Engineer: How does a binder cover exposed aromatic rings while also accommodating the lysines beside them? That is the problem at this site on L-dopachrome isomerase from Chlamydomonadales.

Target: MPTLNIITNVPGDRVTSSDVLKALSKAVSKSVGKPEQWVMCSLTTDKPMIYGGSEEPCAFGYLMSIGSIGGDKNKAISAAICEVLSSQLGVPAARVYIEFSDAKASDVGWNGSTFA

Starting 83-residue minibinder: QSLEEIRAAMAEYLEKYGVEDMTVEQFYQAYIAFFGQTEEEITYEDFRADLEDGLVMPLLLKILEDPEQRARLVAIFESVKAQ

In silico complex, binder last:
Amino acid sequence: MPTLNIITNVPGDRVTSSDVLKALSKAVSKSVGKPEQWVMCSLTTDKPMIYGGSEEPCAFGYLMSIGSIGGDKNKAISAAICEVLSSQLGVPAARVYIEFSDAKASDVGWNGSTFA
Amino acid sequence: QSLEEIRAAMAEYLEKYGVEDMTVEQFYQAYIAFFGQTEEEITYEDFRADLEDGLVMPLLLKILEDPEQRARLVAIFESVKAQ
Repeated sequence: MPTLNIITNVPGDRVTSSDVLKALSKAVSKSVGKPEQWVMCSLTTDKPMIYGGSEEPCAFGYLMSIGSIGGDKNKAISAAICEVLSSQLGVPAARVYIEFSDAKASDVGWNGSTFA
Repeated sequence: QSLEEIRAAMAEYLEKYGVEDMTVEQFYQAYIAFFGQTEEEITYEDFRADLEDGLVMPLLLKILEDPEQRARLVAIFESVKAQ
């Protein structure tokens, strides 16, 4: 059940959020190894952000998944997400942080219950 | 959850929708075909991990509440079995 949340200081009037979301969804599906139908993505633009004392384009990502992440796989997932952020938002990979959370099935709610 | 237990759980649901005796490998092939994805995108090992974690069946059962999706999945099952 992968869920990716992205926040960025990139202005929203300079992006087609639908195109970015579709690219992120495919990147997560392919790199995590789960059907895209189970993937959720959200994008928040226009977020006031500073990184390294600079307000140049940057982003923070949070990826939750029930399994299928960790170790060297996180490197590949990070690369896939950063490729979209660079090509679609102009955010350099060096100005992106991504936090990975491998969740237990019992800690993820869906359809009025959990996956446990 | 052993492979035999997983296969038995699948058979119960597959019988409900008129599709008999699929192997776990055949179910995997139908699964990735249903989602329009490839073995490179979703490996057999990825699928088995999700199946063993109990994630696959609840999600598919929700999809199968839609009669159109149910018919589509059954057709894919039949195609995979004919191979």

Analyst: The structures and binding effects here are computed, so they are plausible estimates rather than measurements. Initially, the binder's helix 2 and the following loop cover the area around target P35, helix 3 pairs acids with target lysines, and helix 4 meets target W38, W110 and F115.

Engineer: What comes of M22I in a loop and D53N in helix 3?

Analyst: Predicted binding is stronger, and both edits are kept. Position 22 has no steady target contact either way, while N53 newly grazes target I66, A105 and F115. Removing a charge beside that nonpolar patch may help, though neither edit is isolated.

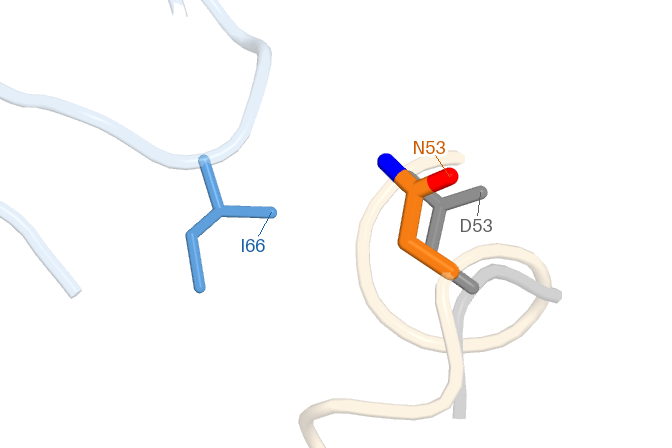
D53N near target I66, with the old side chain gray, the new one orange and target residues blue. These views use one predicted model apiece and draw its polar contacts as dashes; the discussion ignores those that don't recur across predictions.

Engineer: And F35T in helix 2 with P58L in helix 4?

Analyst: Predicted affinity is much lower. F35 had rested against target P35, Q37 and W38, while P58 only brushed target W110. The variant cannot be placed reliably, perhaps because threonine covers less surface than the ring.

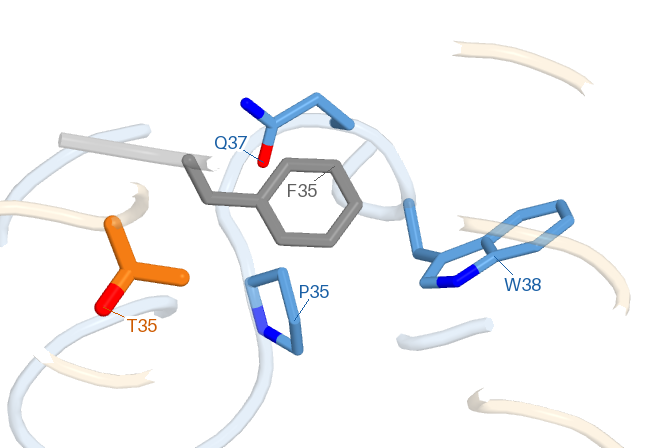
F35T with target P35, Q37 and W38.

Engineer: What about the loop edits I42D and G54W?

Analyst: They come out far behind in the prediction, with no dependable bound arrangement. I42 had lain against target G33, K34 and P35, and G54 had skimmed target F115. Charging a nonpolar contact or replacing a flexible glycine could each be costly.

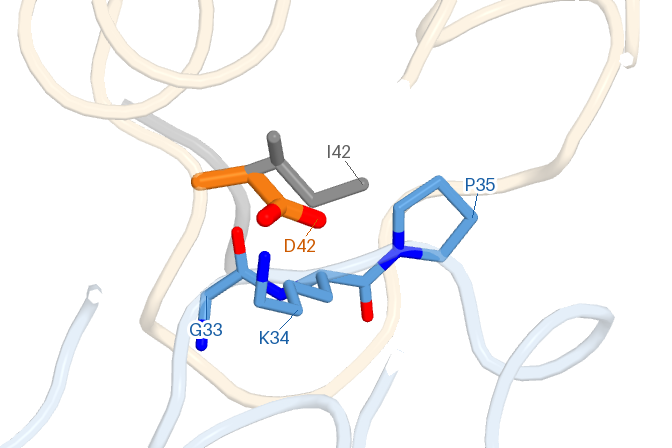
I42D with target G33, K34 and P35, the variant overlaid on the earlier pose.

Engineer: How does E41L with K62R fare?

Analyst: Predicted binding is much weaker. Loop residue E41 had touched target K30, and helix 4's K62 had met target W110 and N111. The new placement is too uncertain to show why.

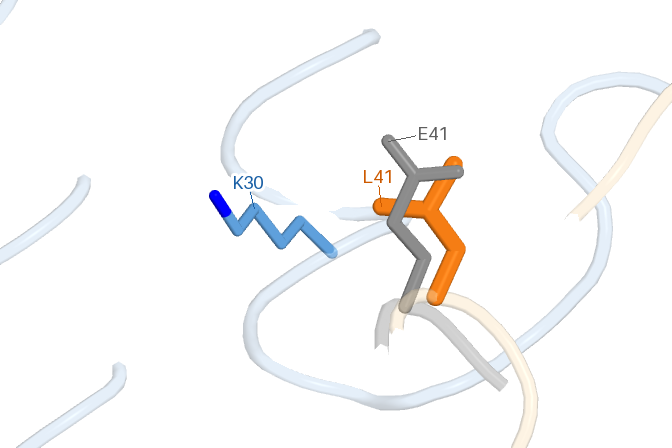
E41L beside target K30.

Engineer: Suppose the step is D50T with L59I?

Analyst: Predicted binding is sharply reduced, and the docking is unresolved. Threonine cannot keep D50's salt bridge to target K34, and isoleucine may fit poorly where L59 met target W38, W110 and F115.

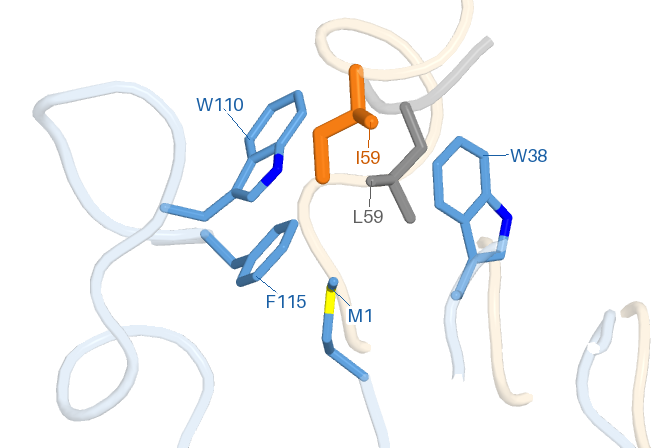
L59I with target M1, W38, W110 and F115, the variant overlaid on the earlier pose.

Engineer: What do F35V, K62N and I63W do together?

Analyst: They give much lower predicted affinity. In helix 4, W63 keeps the contact with target W38 and adds a hydrogen bond to target Q37. However, V35 retains only target P35, N62 retains only target W110, and binder L59 leaves target F115. The lost packing probably outweighs the new bond.

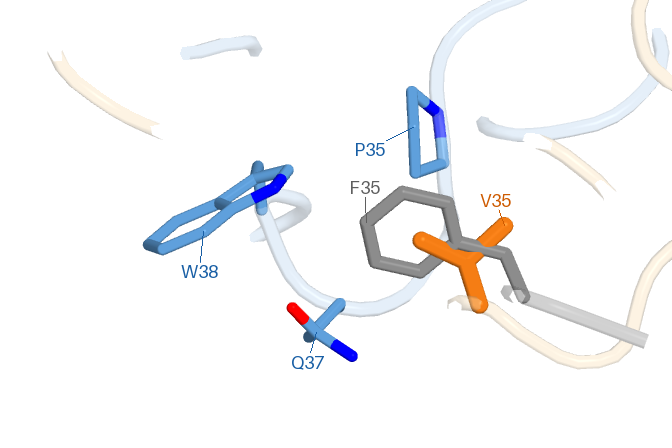
F35V with target P35, Q37 and W38.

Engineer: And the binder's loop edit Q37F with K62Q?

Analyst: Predicted binding is improved, so both join the best design so far. Binder Q37 had hydrogen-bonded to target S29 and the E36 backbone; F37 instead lies across target S29, K30, G33, K34 and P35. A ring plausibly suits this surface of glycine, proline and lysine hydrocarbon chains.

Binder G36 gains a backbone hydrogen bond to target K30, and N53 settles against target I66 and A105. Meanwhile, position 62 loses steady contact, and binder F35 and I42 give up some packing.

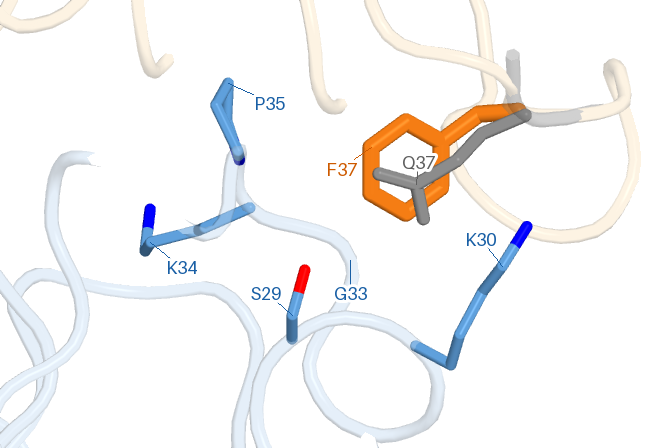
Q37F with target S29, K30, G33, K34 and P35, the old binder overlaid on the new pose.

Engineer: From there, what about F35V, F37D and L55M?

Analyst: Predicted binding is far weaker, without a trustworthy complex. Both phenylalanine rings over target P35 disappear, and helix 4 loses the leucine that met target M1, I66 and F115. Their shares of the damage cannot be separated.

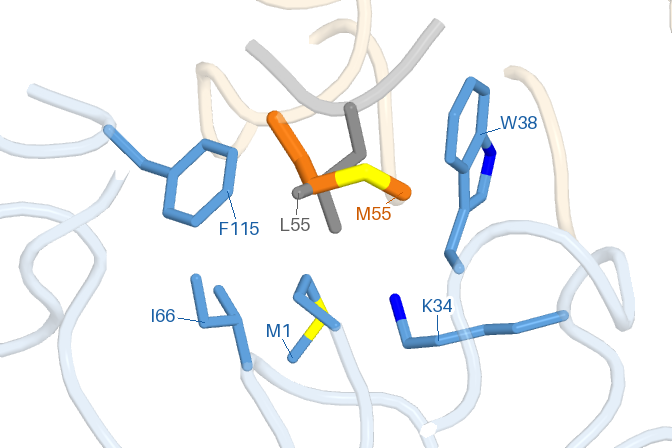
L55M with target M1, K34, W38, I66 and F115.

Engineer: What happens with N53F, L55F and L59F?

Analyst: That step falls far behind in the prediction. Position 53 loses its packing against target I66 and A105, F55 exchanges target M1 and I66 for T114, and F59 exchanges target P35 and Q37 for W110. The rings may be too bulky for the earlier fit.

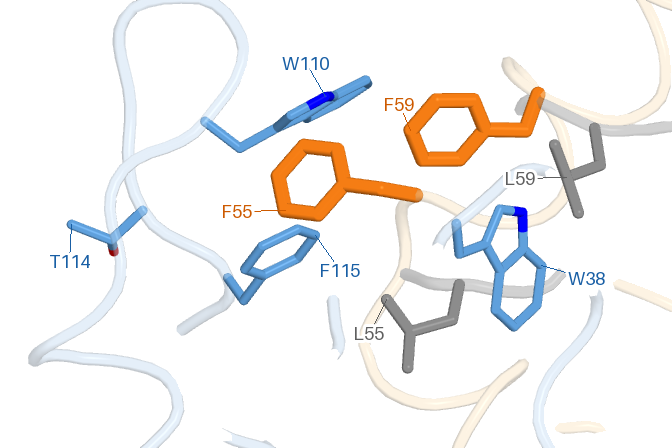
L55F and L59F with target W38, W110, T114 and F115, the old binder overlaid on the new pose.

Engineer: And L55F with L59M?

Analyst: Predicted affinity is much lower. F55 still reaches target M1, I66 and F115, but packing against target W38 replaces a backbone hydrogen bond to it. M59 trades target P35 and Q37 for M1, W110 and F115. Other binder residues gain contact with target W38, so fit seems to matter more than added contact.

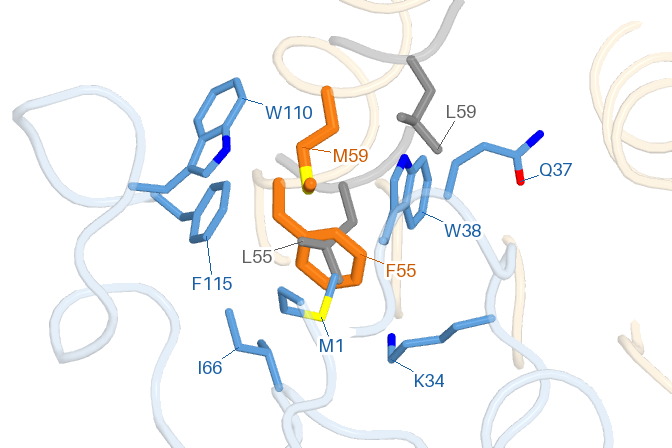
L55F and L59M among target M1, W38, I66, W110 and F115.

Engineer: How about N53D, L55S and P58N?

Analyst: Predicted binding is greatly reduced. D53 only skims target I66 and A105, S55 loses target I66 and F115, and N58 loses target W110. These polar replacements probably cover the hydrophobic patch poorly.

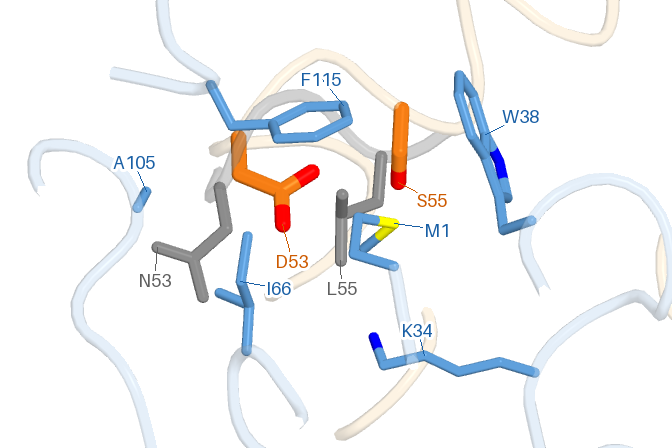
L55S and N53D with target M1, W38, I66, A105 and F115.

Engineer: What of E15R, Q29R and E52Q, in helices 1, 2 and 3?

Analyst: They come out ahead in the prediction and are carried forward. None of these positions steadily touches the target before or after, although binder D46 regains a salt bridge to target K73. The shift toward positive charge might act indirectly, but direct contacts do not explain the gain.

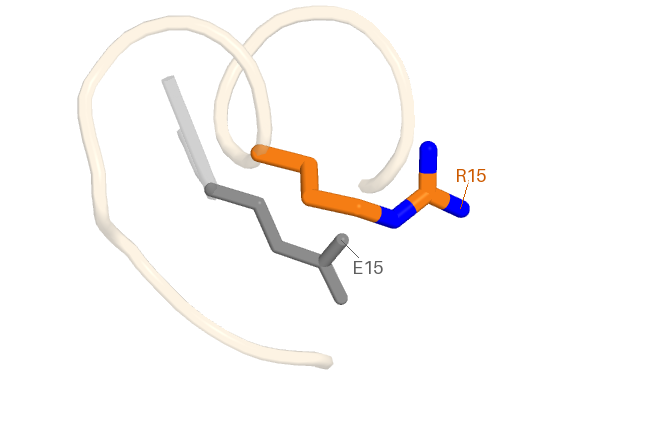
E15R, with no target residue close enough to draw.

Engineer: And F37Q with L64V?

Analyst: Predicted binding is much weaker. Binder Q37 recovers its original hydrogen bonds, but the ring's broad coverage goes, along with binder G36's hydrogen bond and N53's packing. Position 64, in helix 4, has no steady contact either way, which points toward the lost ring as the cause.

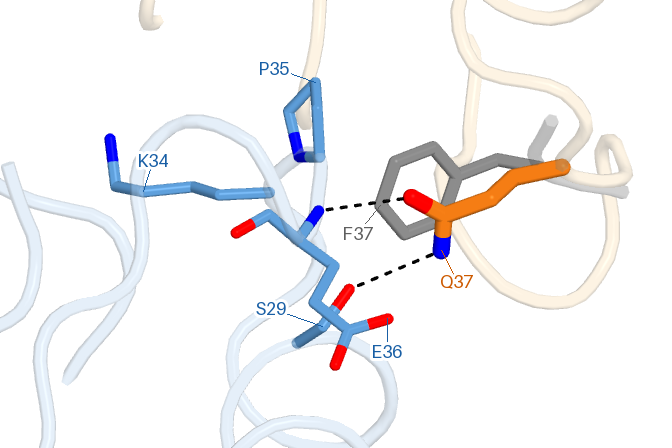
F37Q with target S29, K34, P35 and E36, the old binder overlaid on the new pose.

Engineer: Where does G54I with P58W land?

Analyst: Far behind the best design so far in the prediction. I54, like the glycine, makes only glancing contact, and W58 keeps target W110 but loses W38. Binder Y31, D46 and N53 also lose contacts, suggesting that the added bulk shifts the interface.

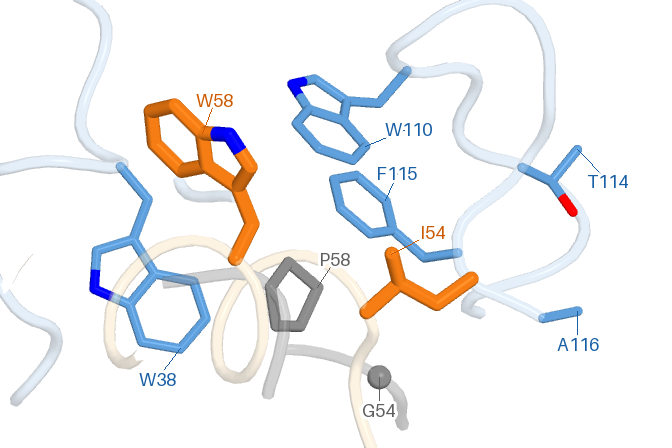
P58W and G54I with target W38, W110, T114, F115 and A116.

Engineer: What follows from E41A and N53Q?

Analyst: Predicted affinity is far lower. Alanine removes E41's salt bridge to target K30, which also loses binder G36 and F37. The longer Q53 merely brushes target I66 and A105, where asparagine had fitted closely. Either edit could be responsible.

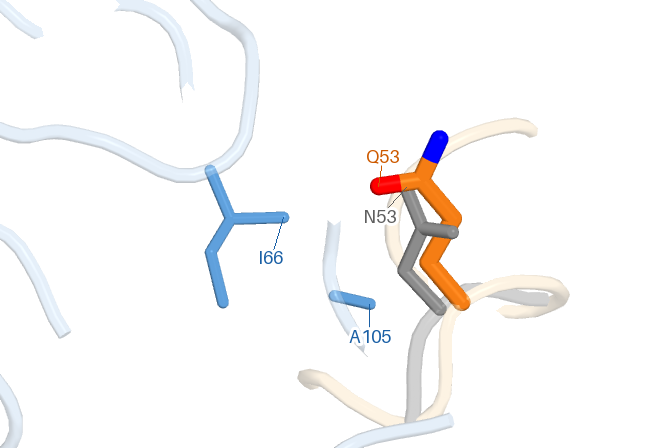
N53Q beside target I66 and A105.

Engineer: And F35V with E41H?

Analyst: Predicted binding is strongly reduced. V35 no longer reaches target Q37, and H41 lacks the salt bridge to target K30. Binder G36 loses its hydrogen bond too, so the glutamate may help position this loop.

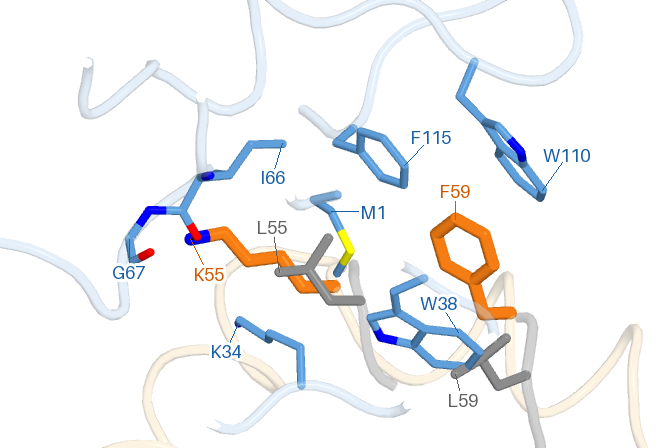
E41H beside target K30.

Engineer: What about Y31F, F35H and I42K?

Analyst: Predicted binding is much weaker. In helix 2, F31 and H35 both keep target P35, but H35 loses target Q37. K42 adds a hydrogen bond to the backbone of target G33, yet brings positive charge near target K34, which probably repels it.

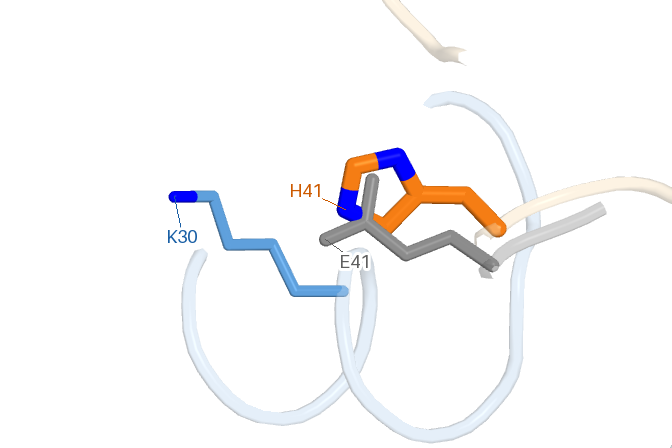
E41H beside target K30.



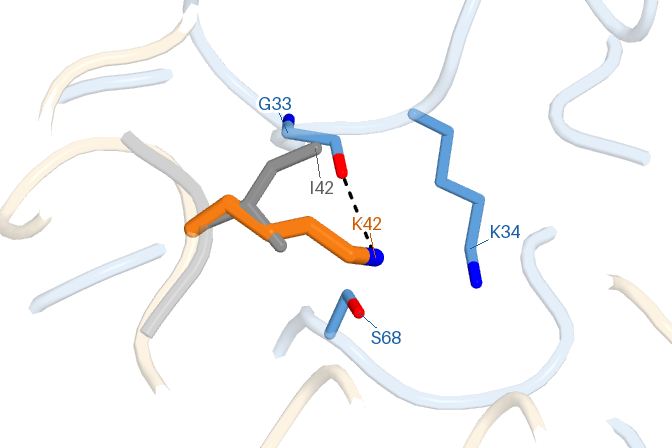
I42K with target G33, K34 and S68.

Engineer: Which design is best overall?

Analyst: The one carrying E15R, M22I, Q29R, Q37F, E52Q, D53N and K62Q, whose predicted binding is far stronger than the start's, with a confidently modelled interface.

Final design: QSLEEIRAAMAEYLRKYGVEDITVEQFYRAYIAFFGFTEEEITYEDFRADLQNGLVMPLLLQILEDPEQRARLVAIFESVKAQ

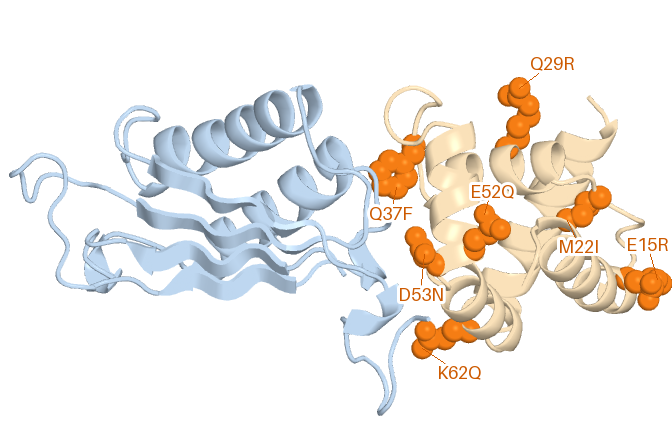
The final complex, with the target pale blue, the binder pale orange and side chains changed from the start as orange spheres.

Engineer: So what does this target want from a binder?

Analyst: The predictions favor aromatic cover around target P35 from binder Y31, F35 and F37, with nonpolar I42 against target G33. They favor acids at binder 41, 46 and 50, paired with target K30, K73 and K34 respectively. Across the hydrophobic patch, they prefer a compact, neutral N53 by target I66 and A105, and binder L55, P58 and L59 around target W38.

They disfavor smaller or polar replacements for the phenylalanines, losing those acids, placing charge at binder 42, and crowding positions 53 to 59 with large rings. Because the edits come in groups, these preferences are firmer as a pattern than at any single position.